The binder covers a surface of a DUF971 domain-containing protein from Alphaproteobacteria that spans several strands, their neighbouring loops and part of a helix. Aromatic side chains lie among charged and polar ones across this surface. The binder is an antibody Fv.

Target sequence: MSSTYQSFRIEWQGIRIEIRWAPNWTNSSKYPVAHLELISDGRVKLPVTETGYRSHFTSREAVEEHGGPVAFAIAWLDHEAQSETWQCHVDQGKQLSLF

Starting design: VH: QVQLQQSDAELVKPGASVKISCKASGYRFDYYEMHWVKQKPEQGLEWIGYIDFYDGKTKYNEKFKGKATLTADKSSSTAYMQLNSLTSEDSAVYFCKMHAVLYWGQGTTLTVSS VL: DIVMTQSQKFMSTSLGNRVSVTCKASQNVLTFVAWFQQKPGQSPKTLIYSAYNRFSGVPDRFTGSGSGTDFTLTINNVQSEDLAEYFCQQDRGDALTFGGGTKLEIK

In silico complex, binder last:
């Protein structure tokens, strides 16, 4: 299981995030399922997760159509970051991140 | 392959508390989320919240804050949901589910009898 | 909150027909929609994830389509075992919301 994951590290809005990607999580040619995981450094909140971990089951093709797991994750984070909940969180976090 | 086994049905009095368990087996995940969902007849499915097994952090639907408390025992792969101050409105079938889209437990029926 | 609306509460059909169950999201949920099947007295089972991907063991006659706000579960060649209630769900964020369900009856 863990040996089938690729790992990518990014910075998004000042938060370091590990992206784990298993393009065939099931190890099945008949029923392939892909798995994408986002794990924030320090498990800090992201727009897609209160706990700093987010799982997404999808198809390899859908993720590749977006340019791969990193591009997919950034697009997803950007979309969810438009929420008032996230904007409120960012305002509260300015006291912690501006120093 | 993966199984989520929930504790048996409960019959309880108003004002009591109950703790429902959900044991995961057959999985090979480093990380996972366990979600809880309430189903009343003719009222559909309501999301209660989730717990992250890595460090026990939680998120709750606002409607269930103060009503539900989610905990987990990583060593036994068991998630728990405690429901407090029970009323007849809490009578429902409660499901655990692994991740947002994968596996559902068999359900635990809670009956709060006046 | 993202509201998922299944406008048809009940549907009736005959064996072999095609039926479509629809679901509308109140906001753009990208392709983060799943479909579940629940037979009487049973827990839900996953049919479709990420709008159009069949979960393990789900027959080809179940297909999902849509993105953004409009989603459809299509059941081709309806079989007697398809008697069930069908729910959509969104998970664009980490809070889940569900459609109200569509009960399929087979004559």
């Amino acid at each position: 299981m863990s040996s089938t994951y690729q790992s990518f590290r990014i910075e998004w809005q000042g938060i370091r995030i590990e992206i784990r990607w298993a393009p065939n999580w099931t190890n099945s040619s008949k029923y392939p399922v892909a798995h994408l995981e986002l794990i924030s450094d320090g498990r800090v909140k992201l727009p897609v997760t209160e706990t700093g971990y987010r799982s997404h089951f999808t198809s390899r093709e859908a993720v590749e159509e977006h340019g791969g797991p990193v591009a997919f994750a950034i697009a997803w984070l950007d979309h969810e970051a438009q929420s008032e909940t996230w904007q409120c969180h960012v305002d509260q976090g300015k006291q912690l991140s501006l120093f | 392959q993966v199984q989520l086994q929930q504790s048996d049905a409960e019959l309880v009095k108003p004002g009591a508390s109950v703790k429902i368990s959900c044991k995961a087996s057959g999985y090979r995940f480093d990380y996972y989320e366990m979600h809880w969902v309430k189903q009343k007849p003719e009222q559909g499915l309501e999301w209660i919240g989730y717990i992250d097994f890595y460090d026990g952090k939680t998120k709750y639907n606002e409607k269930f804050k103060g009503k539900a408390t989610l905990t987990a025992d990583k060593s036994s792969s068991t998630a728990y949901m405690q429901l407090n101050s029970l009323t007849s409105e809490d009578s429902a079938v409660y499901f655990c589910k692994m991740h947002a889209v994968l596996y559902w437990g068999q359900g635990t029926t809670l009956t709060v009898s006046s | 909150d993202i509201v998922m609306t299944q406008s048809q509460k009940f549907m009736s059909t005959s064996l072999g027909n095609r039926v479509s169950v629809t679901c509308k999201a109140s906001q753009n949920v990208l392709t983060f929609v799943a479909w579940f099947q629940q037979k009487p007295g049973q827990s839900p089972k996953t049919l479709i994830y990420s709008a159009y991907n069949r979960f393990s063991g789900v027959p080809d006659r179940f297909t999902g389509s849509g993105s953004g706000t409009d989603f459809t579960l299509t059941i081709n060649n309806v079989q007697s075992e398809d008697l069930a209630e069908y729910f959509c769900q969104q998970d664009r964020g980490d809070a889940l919301t569900f459609g109200g369900g569509t009960k399929l009856e087979i004559k």

Binder residues carry H: for the heavy chain or L: for the light chain, and target residues have no prefix. Numbering runs sequentially along each chain. All structures and outcomes here come from computation, and none is an experimental measurement.

In the starting model, CDR-H3 rests against target F57, while H:D30 and H:D52 form salt bridges with R20 and R43, respectively. The light chain reaches from the target strand carrying R54 and H56 to the helix carrying W76, H79 and E80.

Round 1 tries H:Y32N + H:L102M + L:D94L, which ranks far worse than the start. In CDR-L3, leucine still lies against V48 and T49 but cannot make the aspartate's hydrogen bond to the E50 backbone. H:N32 grazes Y53 and H:M102 contacts F57, as their predecessors do. Hydrogen bonds from H:E33 to S55 and H:Y50 to T49 also disappear, though H:E33 gains one to T51. Lost polar contacts may explain the drop, but no single replacement is isolated.

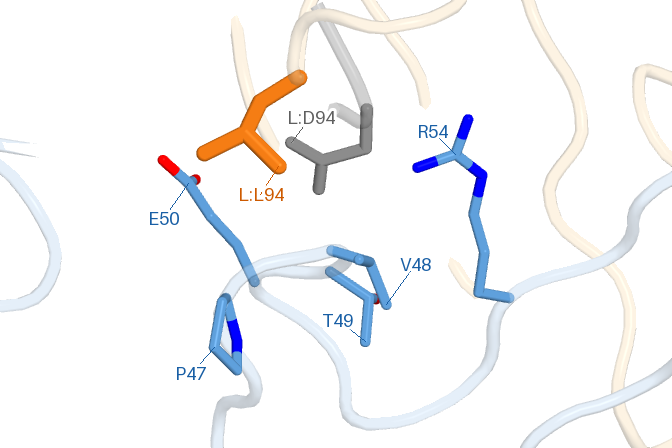
L:D94L beside target P47, V48, T49, E50 and R54, with the old side chain gray, the new one orange and target residues blue. Here and below, any dashes link polar atoms that lie close in one sampled model; a bond that most other predictions lack is treated as absent in the text.

Round 2, H:E33N + H:H99D + H:L102F, is predicted to stabilize the complex. In CDR-H3, phenylalanine extends the leucine's F57 contact to W25 and V33, suggesting that a ring fills this hydrophobic patch better. H:D99 keeps the histidine's hydrogen bond to S55 and its F57 contact but leaves Y53. In CDR-H1, the shorter H:N33 gives up a bond to the S55 backbone and only brushes T51 and Y53. All three replacements enter the running best.

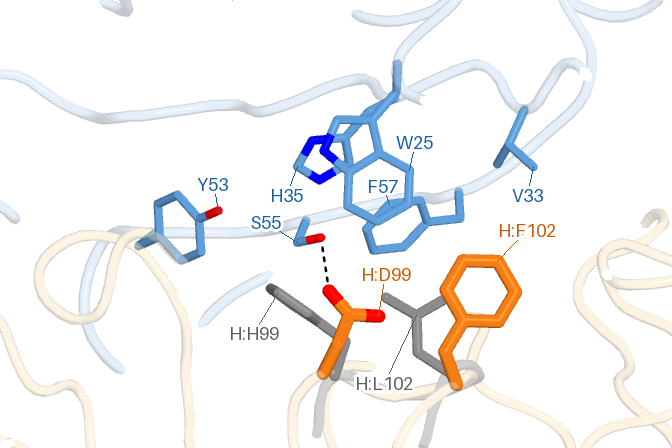
H:H99D and H:L102F with target W25, V33, Y53, S55 and F57.

With H:N33S + H:K59D + L:S50K in round 3, the modelled interaction gets far weaker. The variant cannot be placed reliably, so only the old contacts offer clues. H:K59 in CDR-H2 lies against E50, which might repel an aspartate. L:S50 in CDR-L2 hydrogen-bonds to the F57 backbone, where lysine may be too long. H:N33 has little contact to lose.

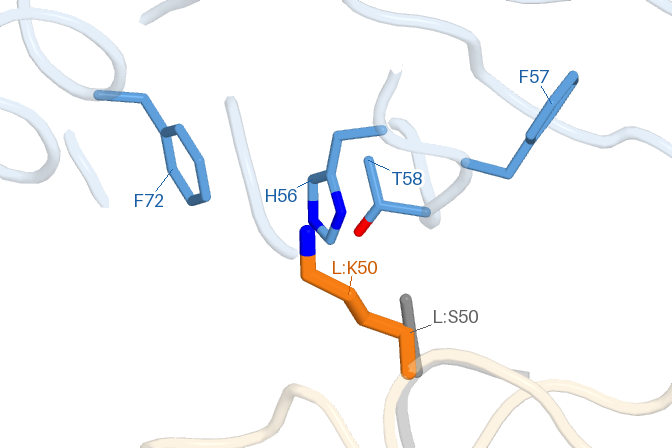
L:S50K, laid onto the earlier design's pose, near target H56, F57, T58 and F72.

Round 4 introduces H:Y54W + L:N28I + L:N53I and is predicted to diminish binding sharply. Tryptophan leans on R43 as tyrosine does, and L:28 has no lasting contact in either form. In CDR-L2, L:I53 settles against T58 and S59, whereas asparagine only skims S59. L:G93 also regains a backbone hydrogen bond to R54. These contacts do not explain so large a loss.

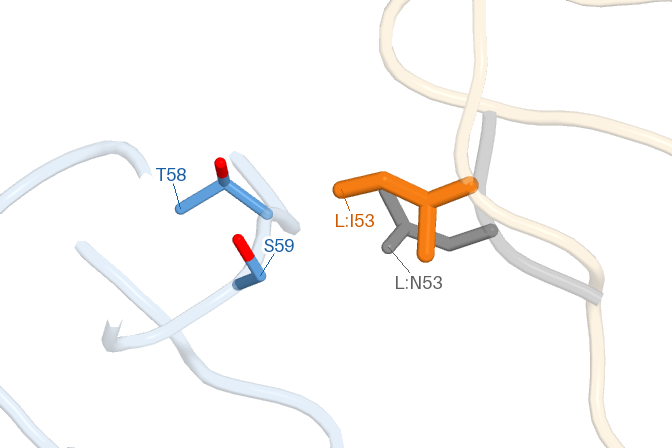
L:N53I next to target T58 and S59.

In round 5, H:Y27H + H:N33E is predicted to be harmful. The returning glutamate recovers its Y53 contact and its bond to the S55 backbone, and the H:D30 salt bridge to R20 reappears. Histidine, however, loses the contact that H:Y27 in CDR-H1 makes with W25, although H:F29 now meets that ring. The lost tyrosine contact or the cost of burying a glutamate could outweigh the gains.

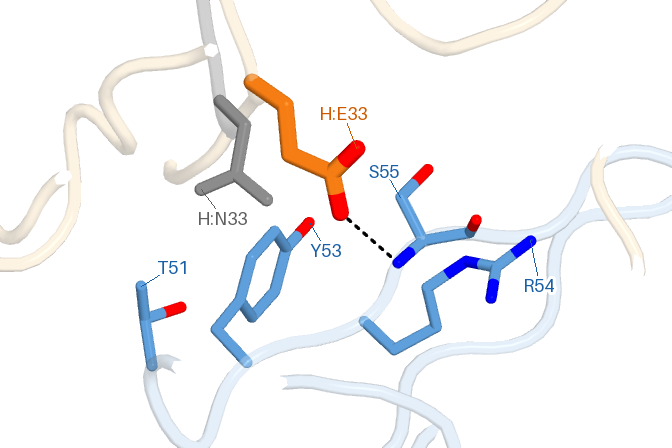
H:N33E with target T51, Y53, R54 and S55.

Round 6 combines H:Y27H + H:Y31M + H:K59P and ranks worse than the running best. Histidine again loses W25. H:M31 preserves the backbone hydrogen bond to Y53 but lacks the tyrosine's packing against I39 and Y53. Proline keeps the lysine's E50 contact and adds T51. Reduced aromatic packing by CDR-H1 is a plausible cause, though proline could also strain CDR-H2.

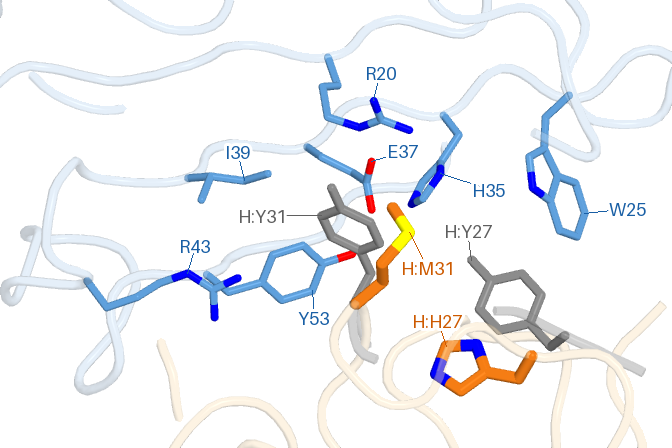
H:Y31M and H:Y27H near target R20, W25, I39 and Y53.

The round 7 pair, H:Y50M + H:D99E, is predicted to destabilize the complex. Methionine in CDR-H2 retains only a trace of the tyrosine's contact with T51. H:E99 touches S55 and F57 but loses the hydrogen bond to S55, suggesting that the extra methylene misplaces the carboxylate. Meanwhile E50 gains a salt bridge with H:K59 but also comes close to the negative L:D94.

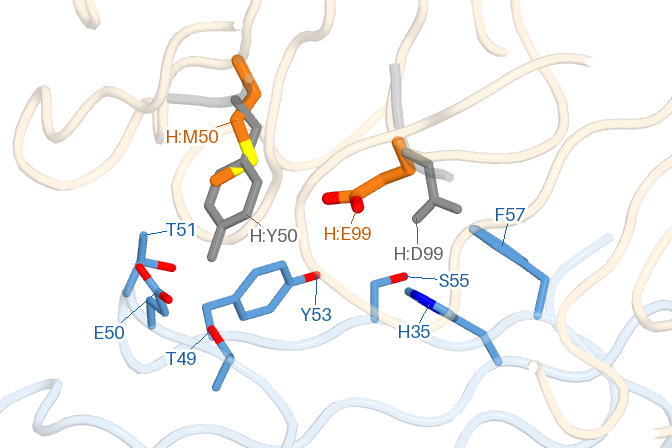
H:D99E and H:Y50M with target T51, Y53, S55 and F57.

Round 8 makes H:Y54Q + L:G93E, and the modelled interaction gets weaker. Glutamine takes over the tyrosine's contact with R43. In CDR-L3, a glycine that just reaches R54 becomes a glutamate close to E80, so repulsion from the helix is a likely contributor.

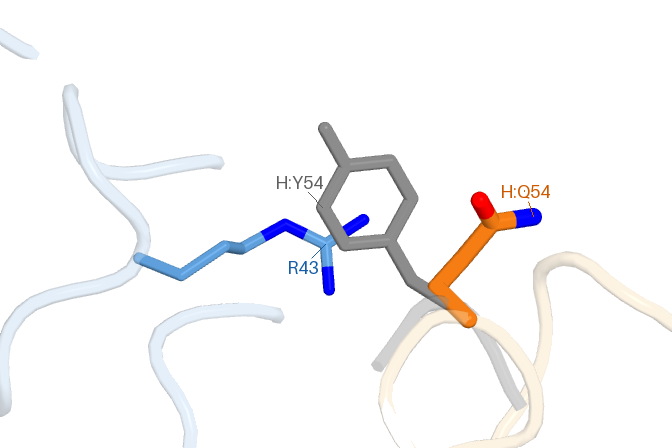
H:Y54Q beside target R43.

Round 9 makes H:Y54D + L:D94E, which is predicted to boost binding. In CDR-H2, aspartate turns a simple contact with R43 into a salt bridge, offering a complementary charge that tyrosine, tryptophan and glutamine lack. L:E94 keeps the bond to the E50 backbone and adds one to T49, despite sitting near the E50 carboxylate. H:D30 also pairs with R20 again, H:R28 no longer crowds that arginine, and H:F29 meets W25. Both replacements are carried forward, with their separate shares unknown.

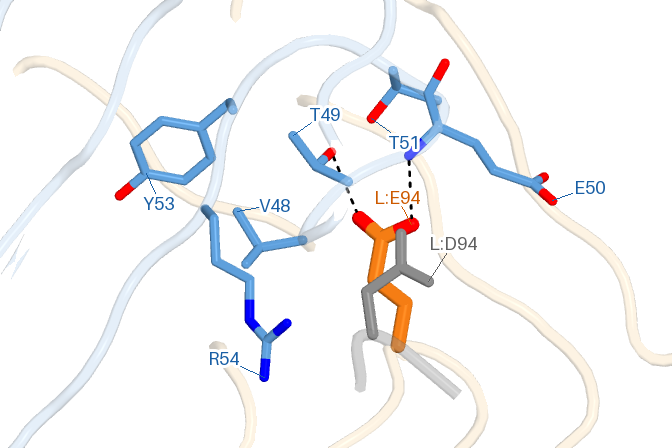
L:D94E among target V48, T49, E50, T51 and R54.

In round 10, H:Y103L + L:L30A is predicted to be very harmful. Leucine in CDR-H3 loses the tyrosine's contact with W25, and alanine in CDR-L1 falls short of H79. H:F102 also slips off V33, and H:Y50 loses a hydrogen bond to T51. New light-chain contacts with P32, T58 and F72 apparently cannot make up for the smaller side chains.

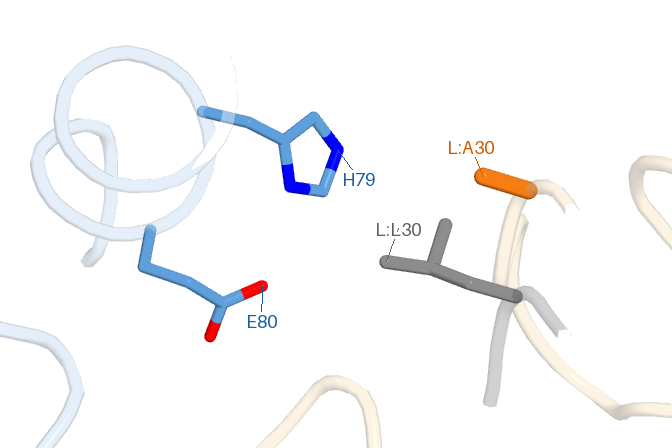
L:L30A near target H79 and E80.

H:D30T + L:A95G, in round 11, ranks far worse. Neutral threonine cannot keep the aspartate's salt bridge and hardly reaches R20. Neither residue at L:95 has a lasting target contact, although glycine could loosen CDR-L3, where L:R92 loses a hydrogen bond to H79. The broken charge pair is the most direct candidate, but this round does not separate the two effects.

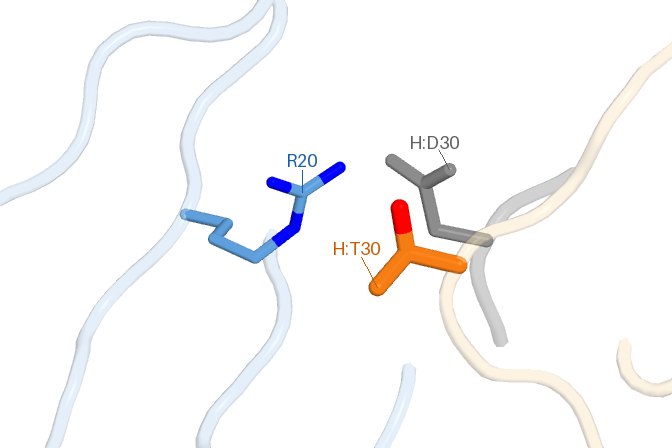
H:D30T beside target R20.

Round 12 brings L:L30F + L:T31D + L:Y52S, and the modelled interaction gets stronger. Phenylalanine takes the leucine's place against H79, where one ring may suit another. L:31 in CDR-L1 and L:52 in CDR-L2 have no persistent target contact before or after. Elsewhere, L:Y49 trades its F57 contact for a bond to the P32 backbone, L:E94 reaches R54, and L:R92 loses its bond to H79. The contacts explain the gain only in part. All three replacements join the running best.

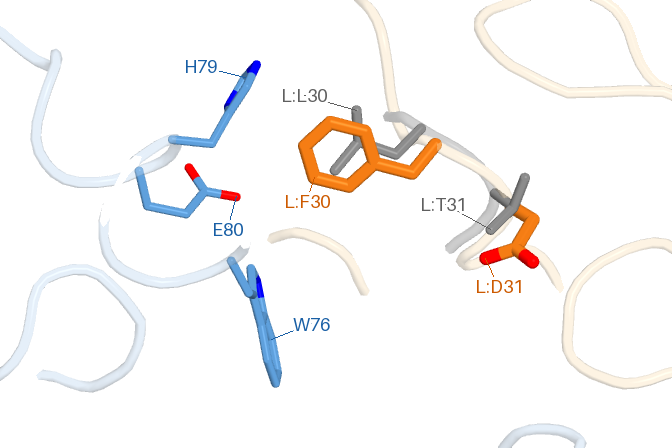
L:L30F and L:T31D with target W76, H79 and E80.

Round 13, H:D30Q + L:R92N, is predicted to destabilize the complex severely. No dependable arrangement emerges, leaving the new contacts unknown. In the running best, H:D30 pairs with R20, while L:R92 pairs with E80 and bonds to R54 through its backbone. Neutral amides can form neither salt bridge, which probably matters here.

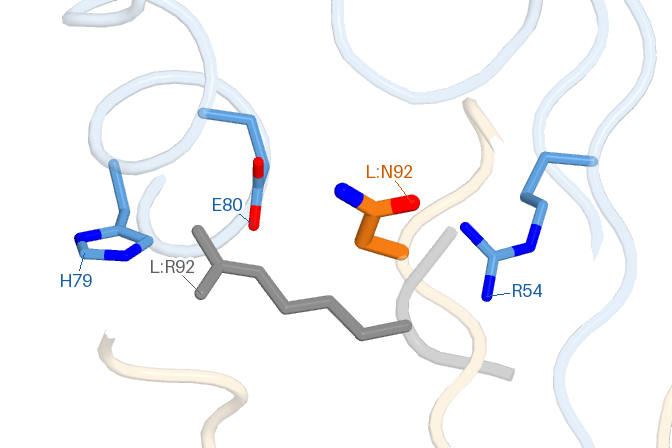
L:R92N near target R54, H79 and E80.

For round 14, H:Y32A + H:Y50W + L:F32V ranks far worse, again with an uncertain placement. L:F32 in CDR-L1 normally lies against H56 and W76, which valine may be too small to span. Tryptophan lacks the hydroxyl of H:Y50, a residue that hydrogen-bonds to T51. H:Y32 makes only glancing contact with Y53, though its ring might support its own loop.

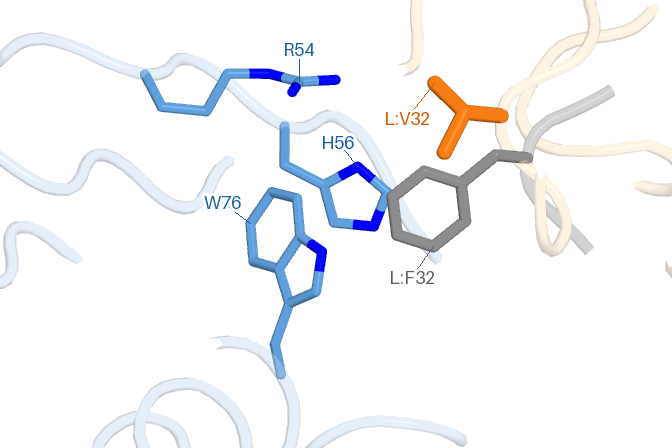
L:F32V with target R54, H56 and W76.

Round 15 tests H:F29Y + H:Y31R + L:R92T and is predicted to diminish binding greatly. H:Y29 keeps W25 and adds Y5. H:R31 still touches Y53, but loses I39 and the backbone hydrogen bond while bringing a positive charge near R20. The neighbouring H:D30 salt bridge disappears too. L:T92 bonds to W76 through its backbone and holds E80 with only a hydrogen bond. Poorer charge matching at both R20 and E80 is a reasonable reading.

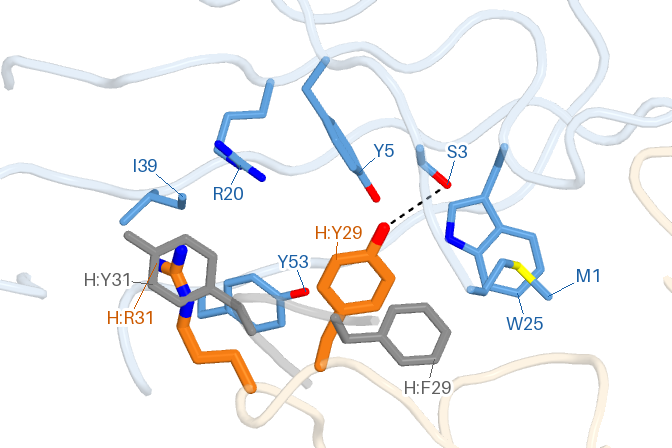
H:Y31R and H:F29Y near target Y5, R20, W25, I39 and Y53.

With H:F102L + L:N53Y + L:R92S in round 16, the modelled interaction becomes much weaker. Leucine keeps W25 and F57 but loses V33. Serine, like threonine, reduces the E80 salt bridge to a hydrogen bond, and H:D30 again separates from R20. L:Y53 gains closer contact and a hydrogen bond with S59, which apparently does not offset these losses.

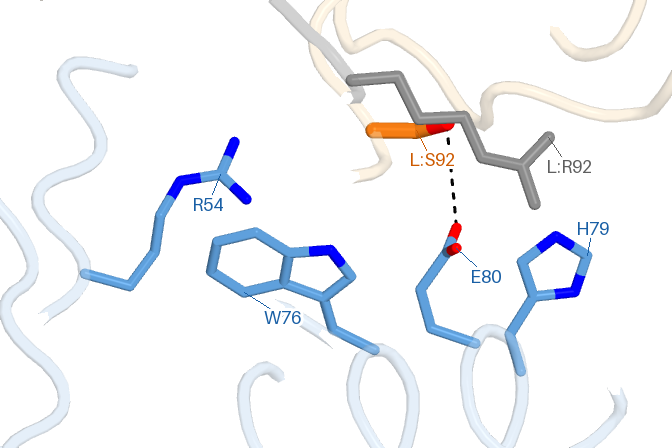
L:R92S with target R54, W76, H79 and E80.

In round 17, H:V101R + L:F32L + L:D91G is predicted to be strongly harmful. The model gives no trustworthy placement, so any explanation rests on the old contacts. Arginine puts a long, charged chain where H:V101 meets F57, and leucine removes the ring that lies against H56 and W76. L:D91 bonds to R54 through its backbone, which glycine may make too flexible.

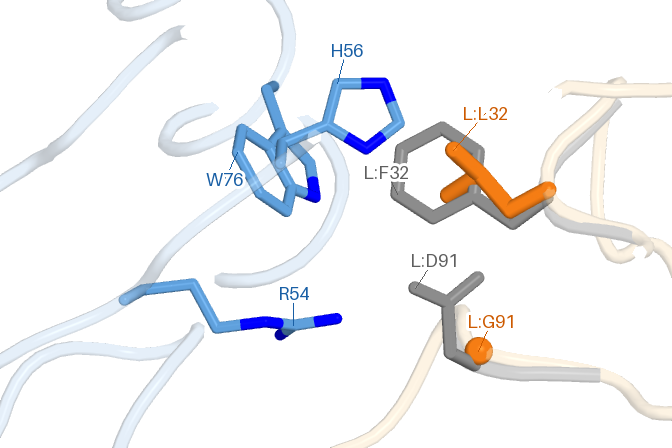
L:F32L and L:D91G, laid onto the earlier design's pose, near target R54, H56 and W76.

The overall best is the round 12 design, which carries H:E33N + H:Y54D + H:H99D + H:L102F + L:L30F + L:T31D + L:Y52S + L:D94E. It ranks far better than the start, and its interface is predicted with confidence.

Final design: VH: QVQLQQSDAELVKPGASVKISCKASGYRFDYYNMHWVKQKPEQGLEWIGYIDFDDGKTKYNEKFKGKATLTADKSSSTAYMQLNSLTSEDSAVYFCKMDAVFYWGQGTTLTVSS VL: DIVMTQSQKFMSTSLGNRVSVTCKASQNVFDFVAWFQQKPGQSPKTLIYSASNRFSGVPDRFTGSGSGTDFTLTINNVQSEDLAEYFCQQDRGEALTFGGGTKLEIK

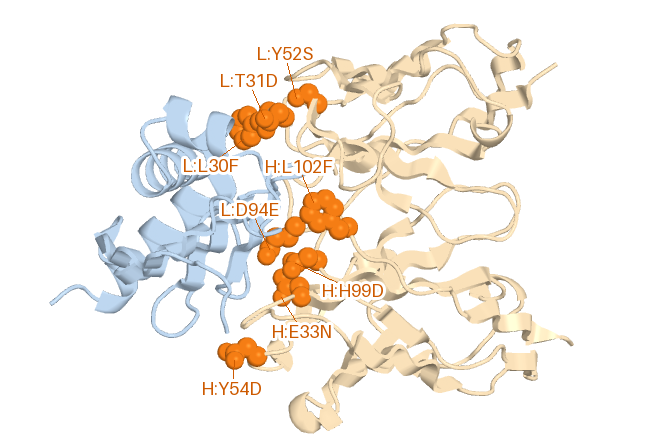
The whole final complex, with the target pale blue, the binder pale orange and side chains that differ from the start as orange spheres.

Every round changes several positions, so the preferences at each one are inferred. The predictions favor aromatic and hydrophobic side chains against the target's exposed rings. H:F102 spans W25, V33 and F57, supported by H:V101 at F57 and by H:F29 and H:Y103 at W25. H:Y31 covers I39 and Y53, L:F32 meets H56 and W76, and L:F30 meets H79.

Around this packing, they favor matched charges: H:D30 for R20, the cluster of H:D52, H:D54 and H:D55 for R43, H:K59 for E50, and L:R92 for E80. They also favor polar groups with suitable reach, namely H:D99 for S55, H:Y50 for T51, L:S50 for the F57 backbone, and L:E94 for T49 and the E50 backbone.

The predictions disfavor designs that shrink the aromatic contacts at W25, Y53 or W76, neutralize the partners of R20 or E80, or bring like charges toward those two residues. Extra contact at S59 does not rescue the variants that make it, and the best-ranked design keeps aromatic packing and charge pairing together.